# Nanobody design against BrxF

Target, the BREX-3 system P-loop-containing protein BrxF: MVNLDDLIRVSRDNHYKLLTLVGDNPAKVDEITAYLEDKDWEVYDVEENVLDLIEDIPEGKIYLRIGDKIKKWVNTLGDRIVLTNTSILCSPELDKITPLGAFKYLMRGSREAVLFLDARIRDNKAIYSRPGRDDYCEMDLSEVISEQIDNVIIGGDD

Starting nanobody (both chains numbered sequentially, with no antibody scheme): QVQLVESGGGLVQSGDSLRLSCTASGRSIRRFDLGWYRQAPGKRRELVADINLLYRRIYADSVKGRFTISRDNTKDTVYLQMNSLKPEDTAVYYCNADSLATGADYWGKGTQVTVSS

Structure prediction before any mutation:
Amino acid sequence: MVNLDDLIRVSRDNHYKLLTLVGDNPAKVDEITAYLEDKDWEVYDVEENVLDLIEDIPEGKIYLRIGDKIKKWVNTLGDRIVLTNTSILCSPELDKITPLGAFKYLMRGSREAVLFLDARIRDNKAIYSRPGRDDYCEMDLSEVISEQIDNVIIGGDD
Amino acid sequence: QVQLVESGGGLVQSGDSLRLSCTASGRSIRRFDLGWYRQAPGKRRELVADINLLYRRIYADSVKGRFTISRDNTKDTVYLQMNSLKPEDTAVYYCNADSLATGADYWGKGTQVTVSS
Repeated sequence: MVNLDDLIRVSRDNHYKLLTLVGDNPAKVDEITAYLEDKDWEVYDVEENVLDLIEDIPEGKIYLRIGDKIKKWVNTLGDRIVLTNTSILCSPELDKITPLGAFKYLMRGSREAVLFLDARIRDNKAIYSRPGRDDYCEMDLSEVISEQIDNVIIGGDD
Repeated sequence: QVQLVESGGGLVQSGDSLRLSCTASGRSIRRFDLGWYRQAPGKRRELVADINLLYRRIYADSVKGRFTISRDNTKDTVYLQMNSLKPEDTAVYYCNADSLATGADYWGKGTQVTVSS
């Protein structure tokens, strides 16, 4: 079991400050999100925001425009952010940019994030979906601090 | 919760067209995968067409080129345009809304489509 505040501290000292919590555990996602929101982290539902970004893009052209729109959107966000419902970014319609591809390189300096990823950890990679599905993604975790979400606990003062 | 109401079914002749509508209430459909299924007497319910939240469309082989699924998120409505109807298209057509984020799955009560020779 690993304390969330310790993970954030370690991630803050990393070059890419994208603490990646991996696993299918909605209750833990809600618990961590509520805790961070109470600490004034800004919570962003990635699925909802992506749908907003594509609202005015012709449906056949989403894959051409979405990468630039996501980058510009992320660059308007604050310094401490929580990113939920990120799996939409593994969609072929979004050019399979992936949650890590969309956010990792923007989380440096003073900007940091906690990202939830509904995937499995294997060999220092996050694996979303199954081989043969069109939304299958493998994401390299070697440059971020990551943990299986089931191992994360909240609580205890330092 | 989401309630789904289908409309547009009826009795038509072979070769005719029909447009089915399914209107949702309770929540916006923008975060749902939407679909049409059908069940003919004595048969299993089968997928007819699906449209996900990113407008990816999937069709059953038996309806490709004749049926078109579309969605209007501002009206919370999914449509099935059915052209060149055949007697084998006769069935009760059901609307489905499925949320990947919540695992929620909703079904309409169905609308009858009957295609005579």

All structures and effects on binding described here were computed, and none was measured in the laboratory.

## CDR1, CDR2 and the target's helices

The first variant made the replacement R31K in CDR1 of the starting design, the initial baseline. Arg31 formed salt bridges with the target's Asp45, Glu47 and Glu48 and lay against Glu47. The modelled interaction got weaker, and the variant could not be placed reliably on the target. Lysine keeps the charge, so the likely shortfall was the reach and breadth of arginine's guanidinium group, which can engage several carboxylates at once.

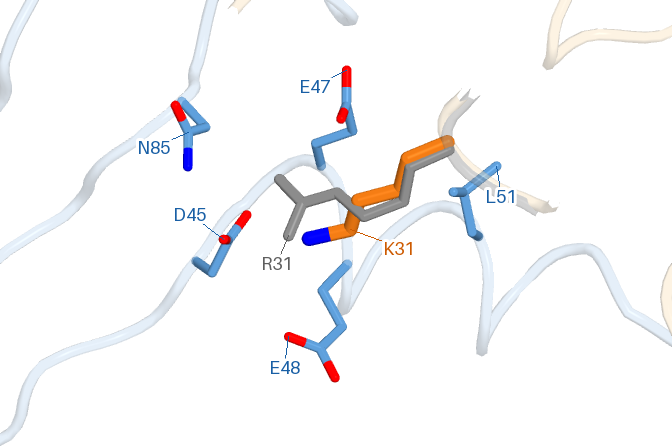
R31K laid onto the baseline pose near Asp45, Glu47 and Glu48, with the old side chain gray, the new one orange and target residues blue. Dashes in these pictures mark polar contacts in a single prediction; the text follows the consensus of the predictions, so the two can differ.

L53Q+R57K altered CDR2, where Leu53 rested on the target's Glu47 and Leu51, and Arg57 paired with its Glu59. The result was a predicted loss, with no dependable binding geometry. A polar amide may have suited Leu51 poorly, or lysine may have reached Glu59 less well; the effects could not be separated.

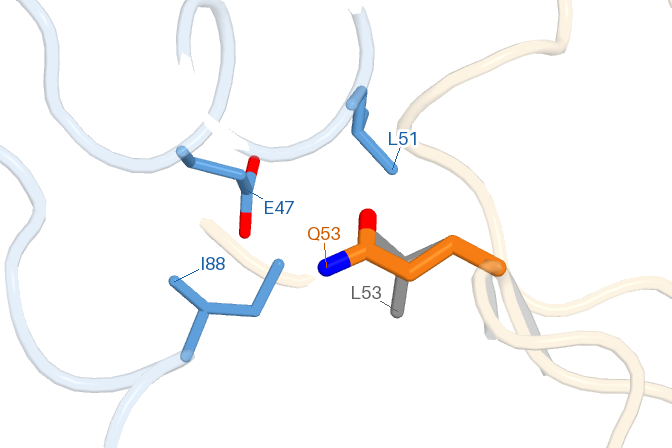
L53Q laid onto the baseline pose, with target Glu47, Leu51 and Ile88.

In Y55A+A101Y, the residues replaced were CDR2's Tyr55, which leaned on the target's Glu59, and CDR3's Ala101, which grazed its Asn85. Predicted affinity fell, and the docking was uncertain. Removing one aromatic ring may have cost contact surface, while adding the other may have caused crowding.

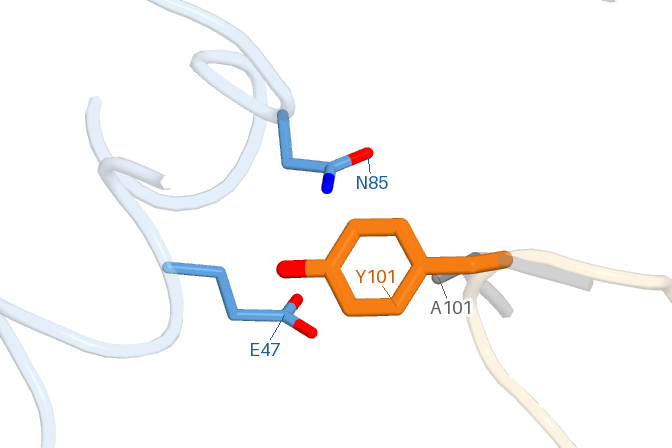
A101Y laid onto the baseline pose, beside target Glu47 and Asn85.

L54V shortened a CDR2 side chain that nestled against the target's Ile88, Glu93 and Leu94. This was predicted to be damaging, and no trustworthy pose emerged. Valine is also hydrophobic, but it branches next to the backbone and probably could not fill the same space.

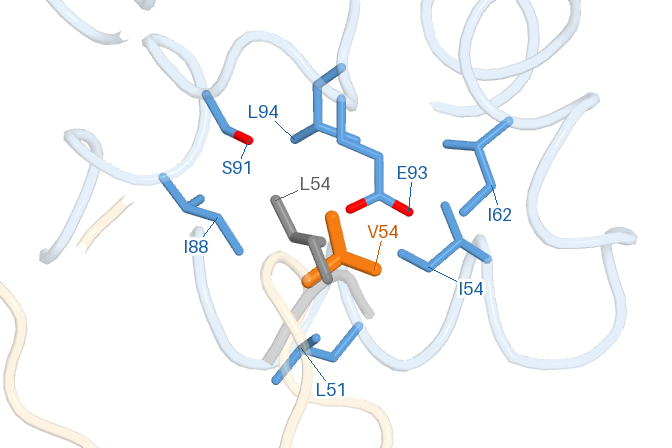
L54V among target residues including Ile88, Glu93 and Leu94.

R30I+R31K replaced both CDR1 arginines: Arg30, salt-bridged to the target's Asp52, and Arg31, bound to its Asp45, Glu47 and Glu48. The modelled interaction weakened and the placement was again unreliable, so the starting design remained the baseline. R31K had been unfavorable alone, leaving the cost of the uncharged isoleucine unknown.

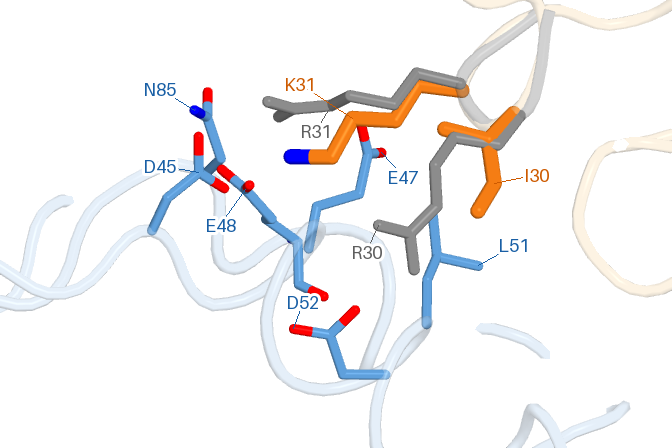
R30I+R31K laid onto the baseline pose, facing target Asp45, Glu47, Glu48 and Asp52.

## CDR3 and the CDR1 arginines

G103K put a long, basic side chain in CDR3, where Gly103 had made no consistent contact with the target. Predicted affinity rose sharply, and the variant became the baseline. Lys103 formed salt bridges with Asp24 and Asp118, both in target loops. It probably helped by anchoring CDR3 to acidic groups that glycine could not reach.

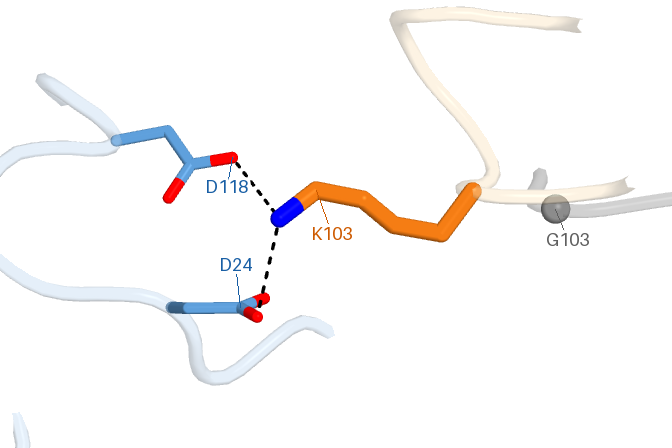
G103K with target Asp24 and Asp118.

R30F+R31H placed rings in CDR1. In the new baseline, Arg30 paired with the target's Glu48 and Asp52 and lay along Leu51, while Arg31 still held Asp45, Glu47 and Glu48. A large predicted loss followed, without a well-defined pose. Phenylalanine is uncharged and histidine mostly so at neutral pH, which presumably left this acidic surface without partners.

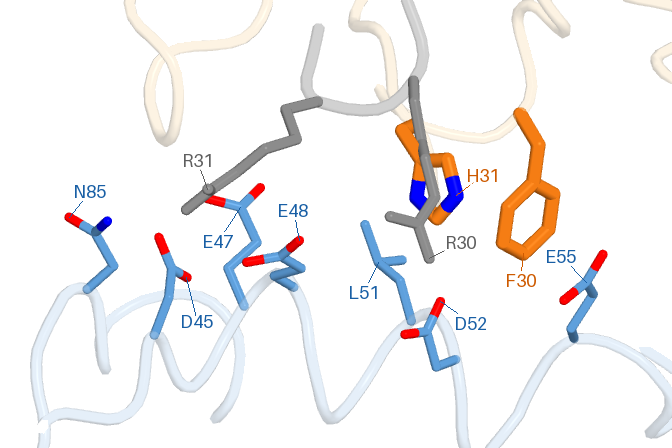
R30F+R31H opposite target Asp45, Glu47, Glu48, Leu51 and Asp52.

D98W replaced Asp98, a CDR3 residue with no lasting target contact. The modelled interaction became much stronger, and Trp98 joined Lys103 in the baseline. The indole lay against the target's Arg130, an arrangement that can provide cation–π attraction. New salt bridges also linked binder Asp33 to target Arg130, binder Asp50 to target Arg133, and binder Arg56 to target Asp135. The ring may have steadied this target loop against the nanobody.

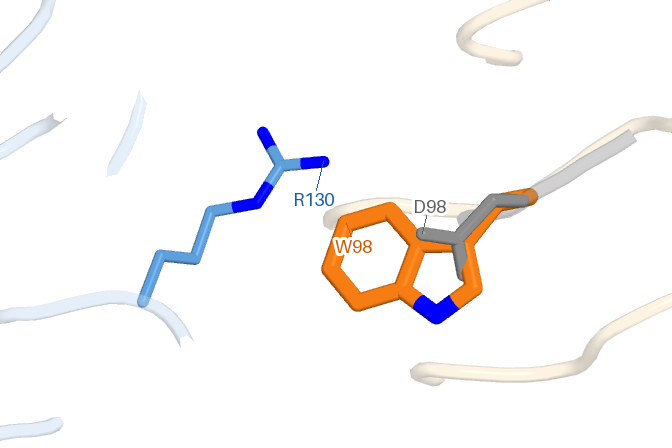
D98W beside target Arg130.

R31Y+R57L exchanged an arginine in each of CDR1 and CDR2. Arg31 bridged to the target's Asp45, Glu47 and Glu48 and touched Leu51; Arg57 bridged to its Glu59. The pair was predicted to be severely damaging. Tyr31 rested on Glu48 and Leu51 without salt bridges, and Leu57 made no persistent contact. Binder Arg30 gained a hydrogen bond to the Leu51 backbone but lost Glu48, while binder Asn52 and Tyr55 lost target Glu93 and Ile62, respectively. Nonpolar contact apparently could not make up for the missing charge pairs, so the baseline stood.

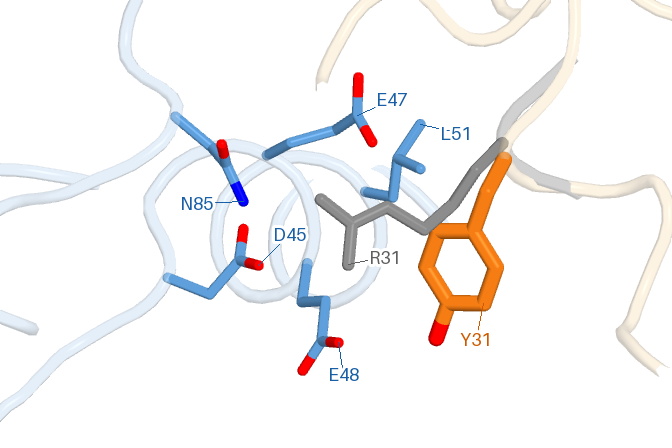
R31Y with target Asp45, Glu47, Glu48 and Leu51.

## Around the target's Leu51 and Ile88

L53M+D105E combined two conservative replacements. Leu53 in CDR2 sat against the target's Glu47, Leu51 and Ile88, whereas Asp105 in CDR3 had no regular partner on the target. This gave a predicted gain, and both were carried into the baseline. Met53 touched the same residues, Glu105 remained unengaged, and binder Arg56 lost a salt bridge to target Glu93. Flexible methionine may have fitted better, but the contacts did not explain the gain, and neither replacement was tested alone.

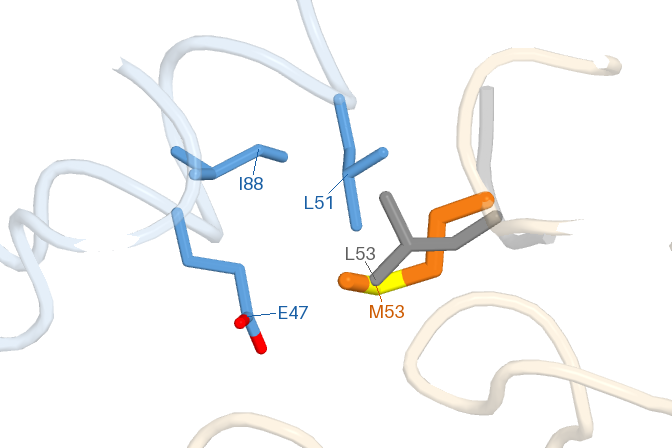
L53M with target Glu47, Leu51 and Ile88.

R30L+Y55L introduced leucines into CDR1 and CDR2. Arg30 was then paired with the target's Glu48, Asp52 and Glu55 and lay on Leu51, and Tyr55 covered its Glu59 and Ile62. Predicted affinity dropped steeply. Leu30 only brushed Leu51, and Leu55 kept Glu59 but not Ile62. Binder Arg56 regained target Glu93, which evidently did not compensate for the lost charge, the smaller contact surface, or both.

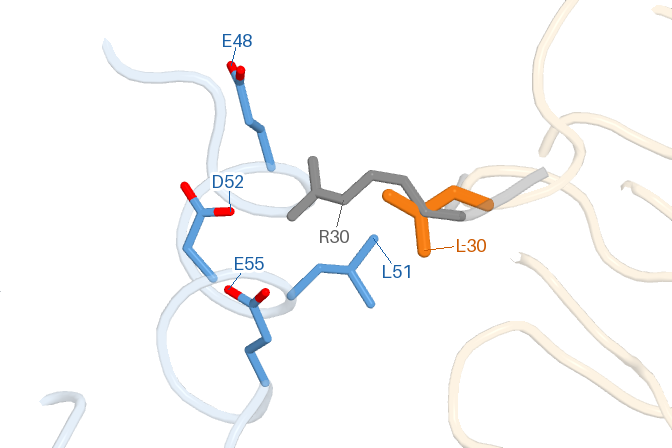
R30L facing target Glu48, Leu51, Asp52 and Glu55.

L54P+R56Q changed two CDR2 residues. Leu54 contacted the target's Ile88, Glu93 and Leu94, while Arg56 ran along its Pro92 and Glu93 and paired with Asp134. The modelled interaction was far weaker, with no credible docking, and the baseline was kept. Proline offers less reach and may have distorted the loop, and glutamine cannot form a salt bridge; either could have been responsible.

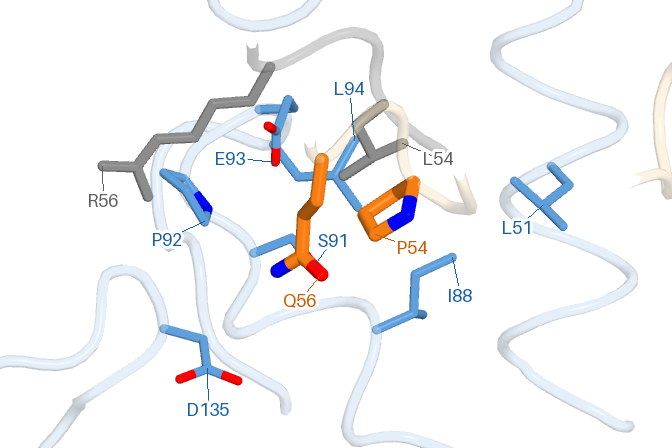
L54P+R56Q near target Ile88, Pro92, Glu93 and Leu94.

## Contacts with the target's Arg130 and Glu59

W98D returned the original aspartate to the CDR3 position where Trp98 lay on the target's Arg130. The predicted loss was large. Asp98 found no stable partner, and the salt bridges from binder Asp33 and Asp50 to target Arg130 and Arg133 disappeared, as did binder Leu100's contact with target Ser87. Binder Arg56 recovered target Glu93. The reversal supported the idea that the ring helped organize the contacts around it.

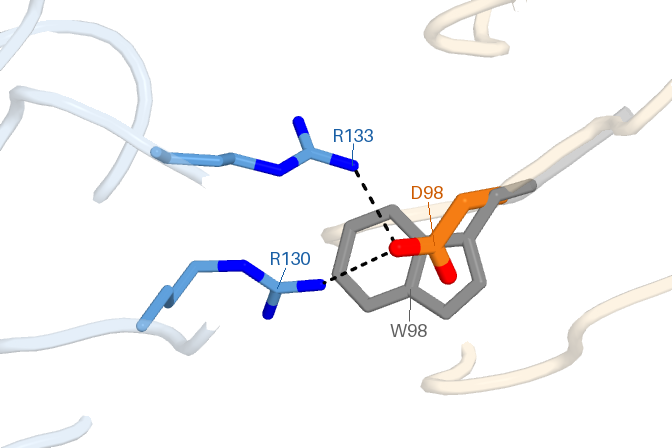
W98D with target Arg130 and Arg133.

I58T+W98E replaced Ile58 in CDR2, which had no sustained target contact, together with Trp98, the partner of target Arg130. Predicted affinity declined. Neither new residue engaged the target consistently, and target Glu93 lost its hydrogen bond with binder Asn52 while pairing with binder Arg56. As with aspartate, an opposite charge near Arg130 seemed a poor substitute for a broad ring, although Thr58's share was unknown.

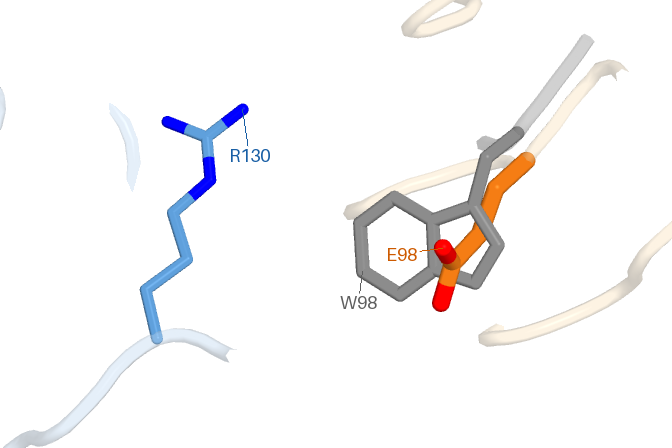
W98E beside target Arg130.

R57T acted alone on the CDR2 arginine that paired with the target's Glu59. It was predicted to be damaging. Thr57 kept no regular contact, and binder Tyr55 lost target Ile62, although binder Arg30 gained a hydrogen bond to the backbone of target Leu51. Short, neutral threonine probably could not hold this edge of CDR2 in place.

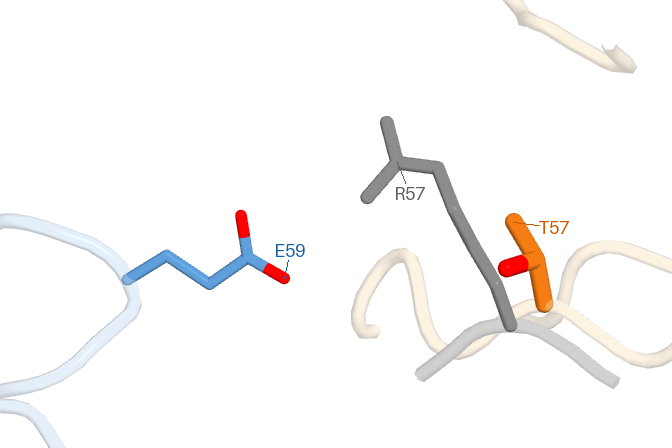
R57T near target Glu59.

R57F put an aromatic ring in place of the same arginine, with its salt bridge to target Glu59. The modelled interaction got weaker, and the baseline was retained. Phe57 only skimmed Glu59, and binder Tyr55 again lost target Ile62. New links from binder Arg30 to the target's Leu51 backbone and from binder Arg56 to its Glu93 did not offset this. Bulk without positive charge appeared insufficient here.

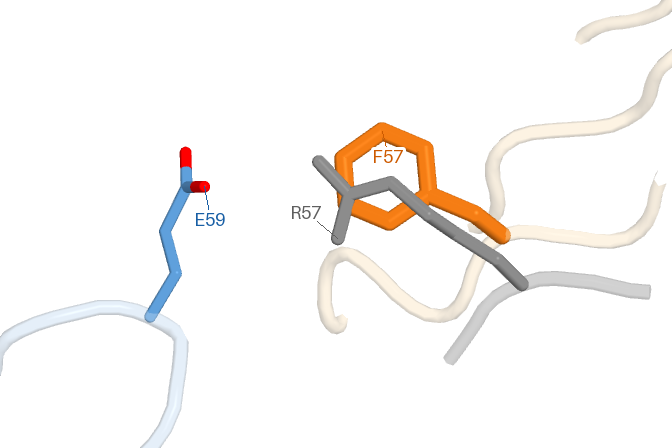
R57F near target Glu59.

## What the target wants from a binder

The best design carried L53M+D98W+G103K+D105E. It had a confidently modelled interface and was predicted to bind far better than the starting nanobody.

Final sequence: QVQLVESGGGLVQSGDSLRLSCTASGRSIRRFDLGWYRQAPGKRRELVADINMLYRRIYADSVKGRFTISRDNTKDTVYLQMNSLKPEDTAVYYCNAWSLATKAEYWGKGTQVTVSS

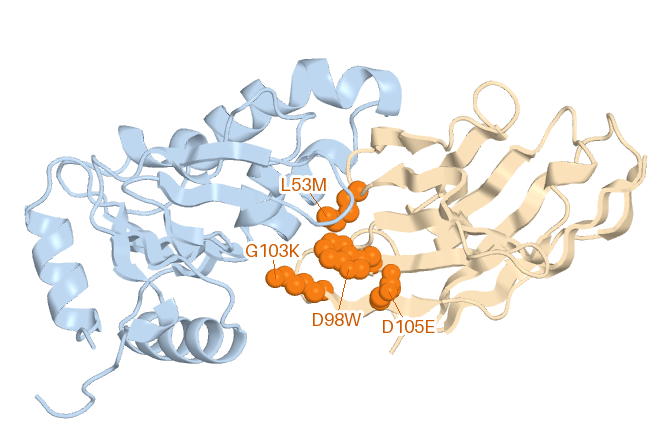
The final complex, with the target pale blue, the binder pale orange and side chains that differ from the start as orange spheres.

The predictions favored long, positive side chains facing the target's acidic surface. Binder Arg30 served target Glu48, Asp52 and Glu55; Arg31 served Asp45, Glu47 and Glu48; Arg56 served Asp134; and Arg57 served Glu59. The evidence was most direct at 31, where even lysine fell short, and at 57, since positions 30 and 56 were only changed in pairs.

Among these charges, the models favored sizeable hydrophobic side chains: binder Met53 on target Leu51 and Ile88, Leu54 on Ile88 and Leu94, Tyr55 on Glu59 and Ile62, and Leu100 on Ser87 and Ile88. Binder Asn52 added a hydrogen bond to target Glu93.

The largest predicted gains came from CDR3 positions that had been idle. Lysine at 103 reached target Asp24 and Asp118, and tryptophan at 98 covered target Arg130, with binder Asp33 and Asp50 pairing with Arg130 and Arg133 alongside it. The predictions argued against replacing the interface arginines, shortening Leu54, or putting an acidic residue at position 98.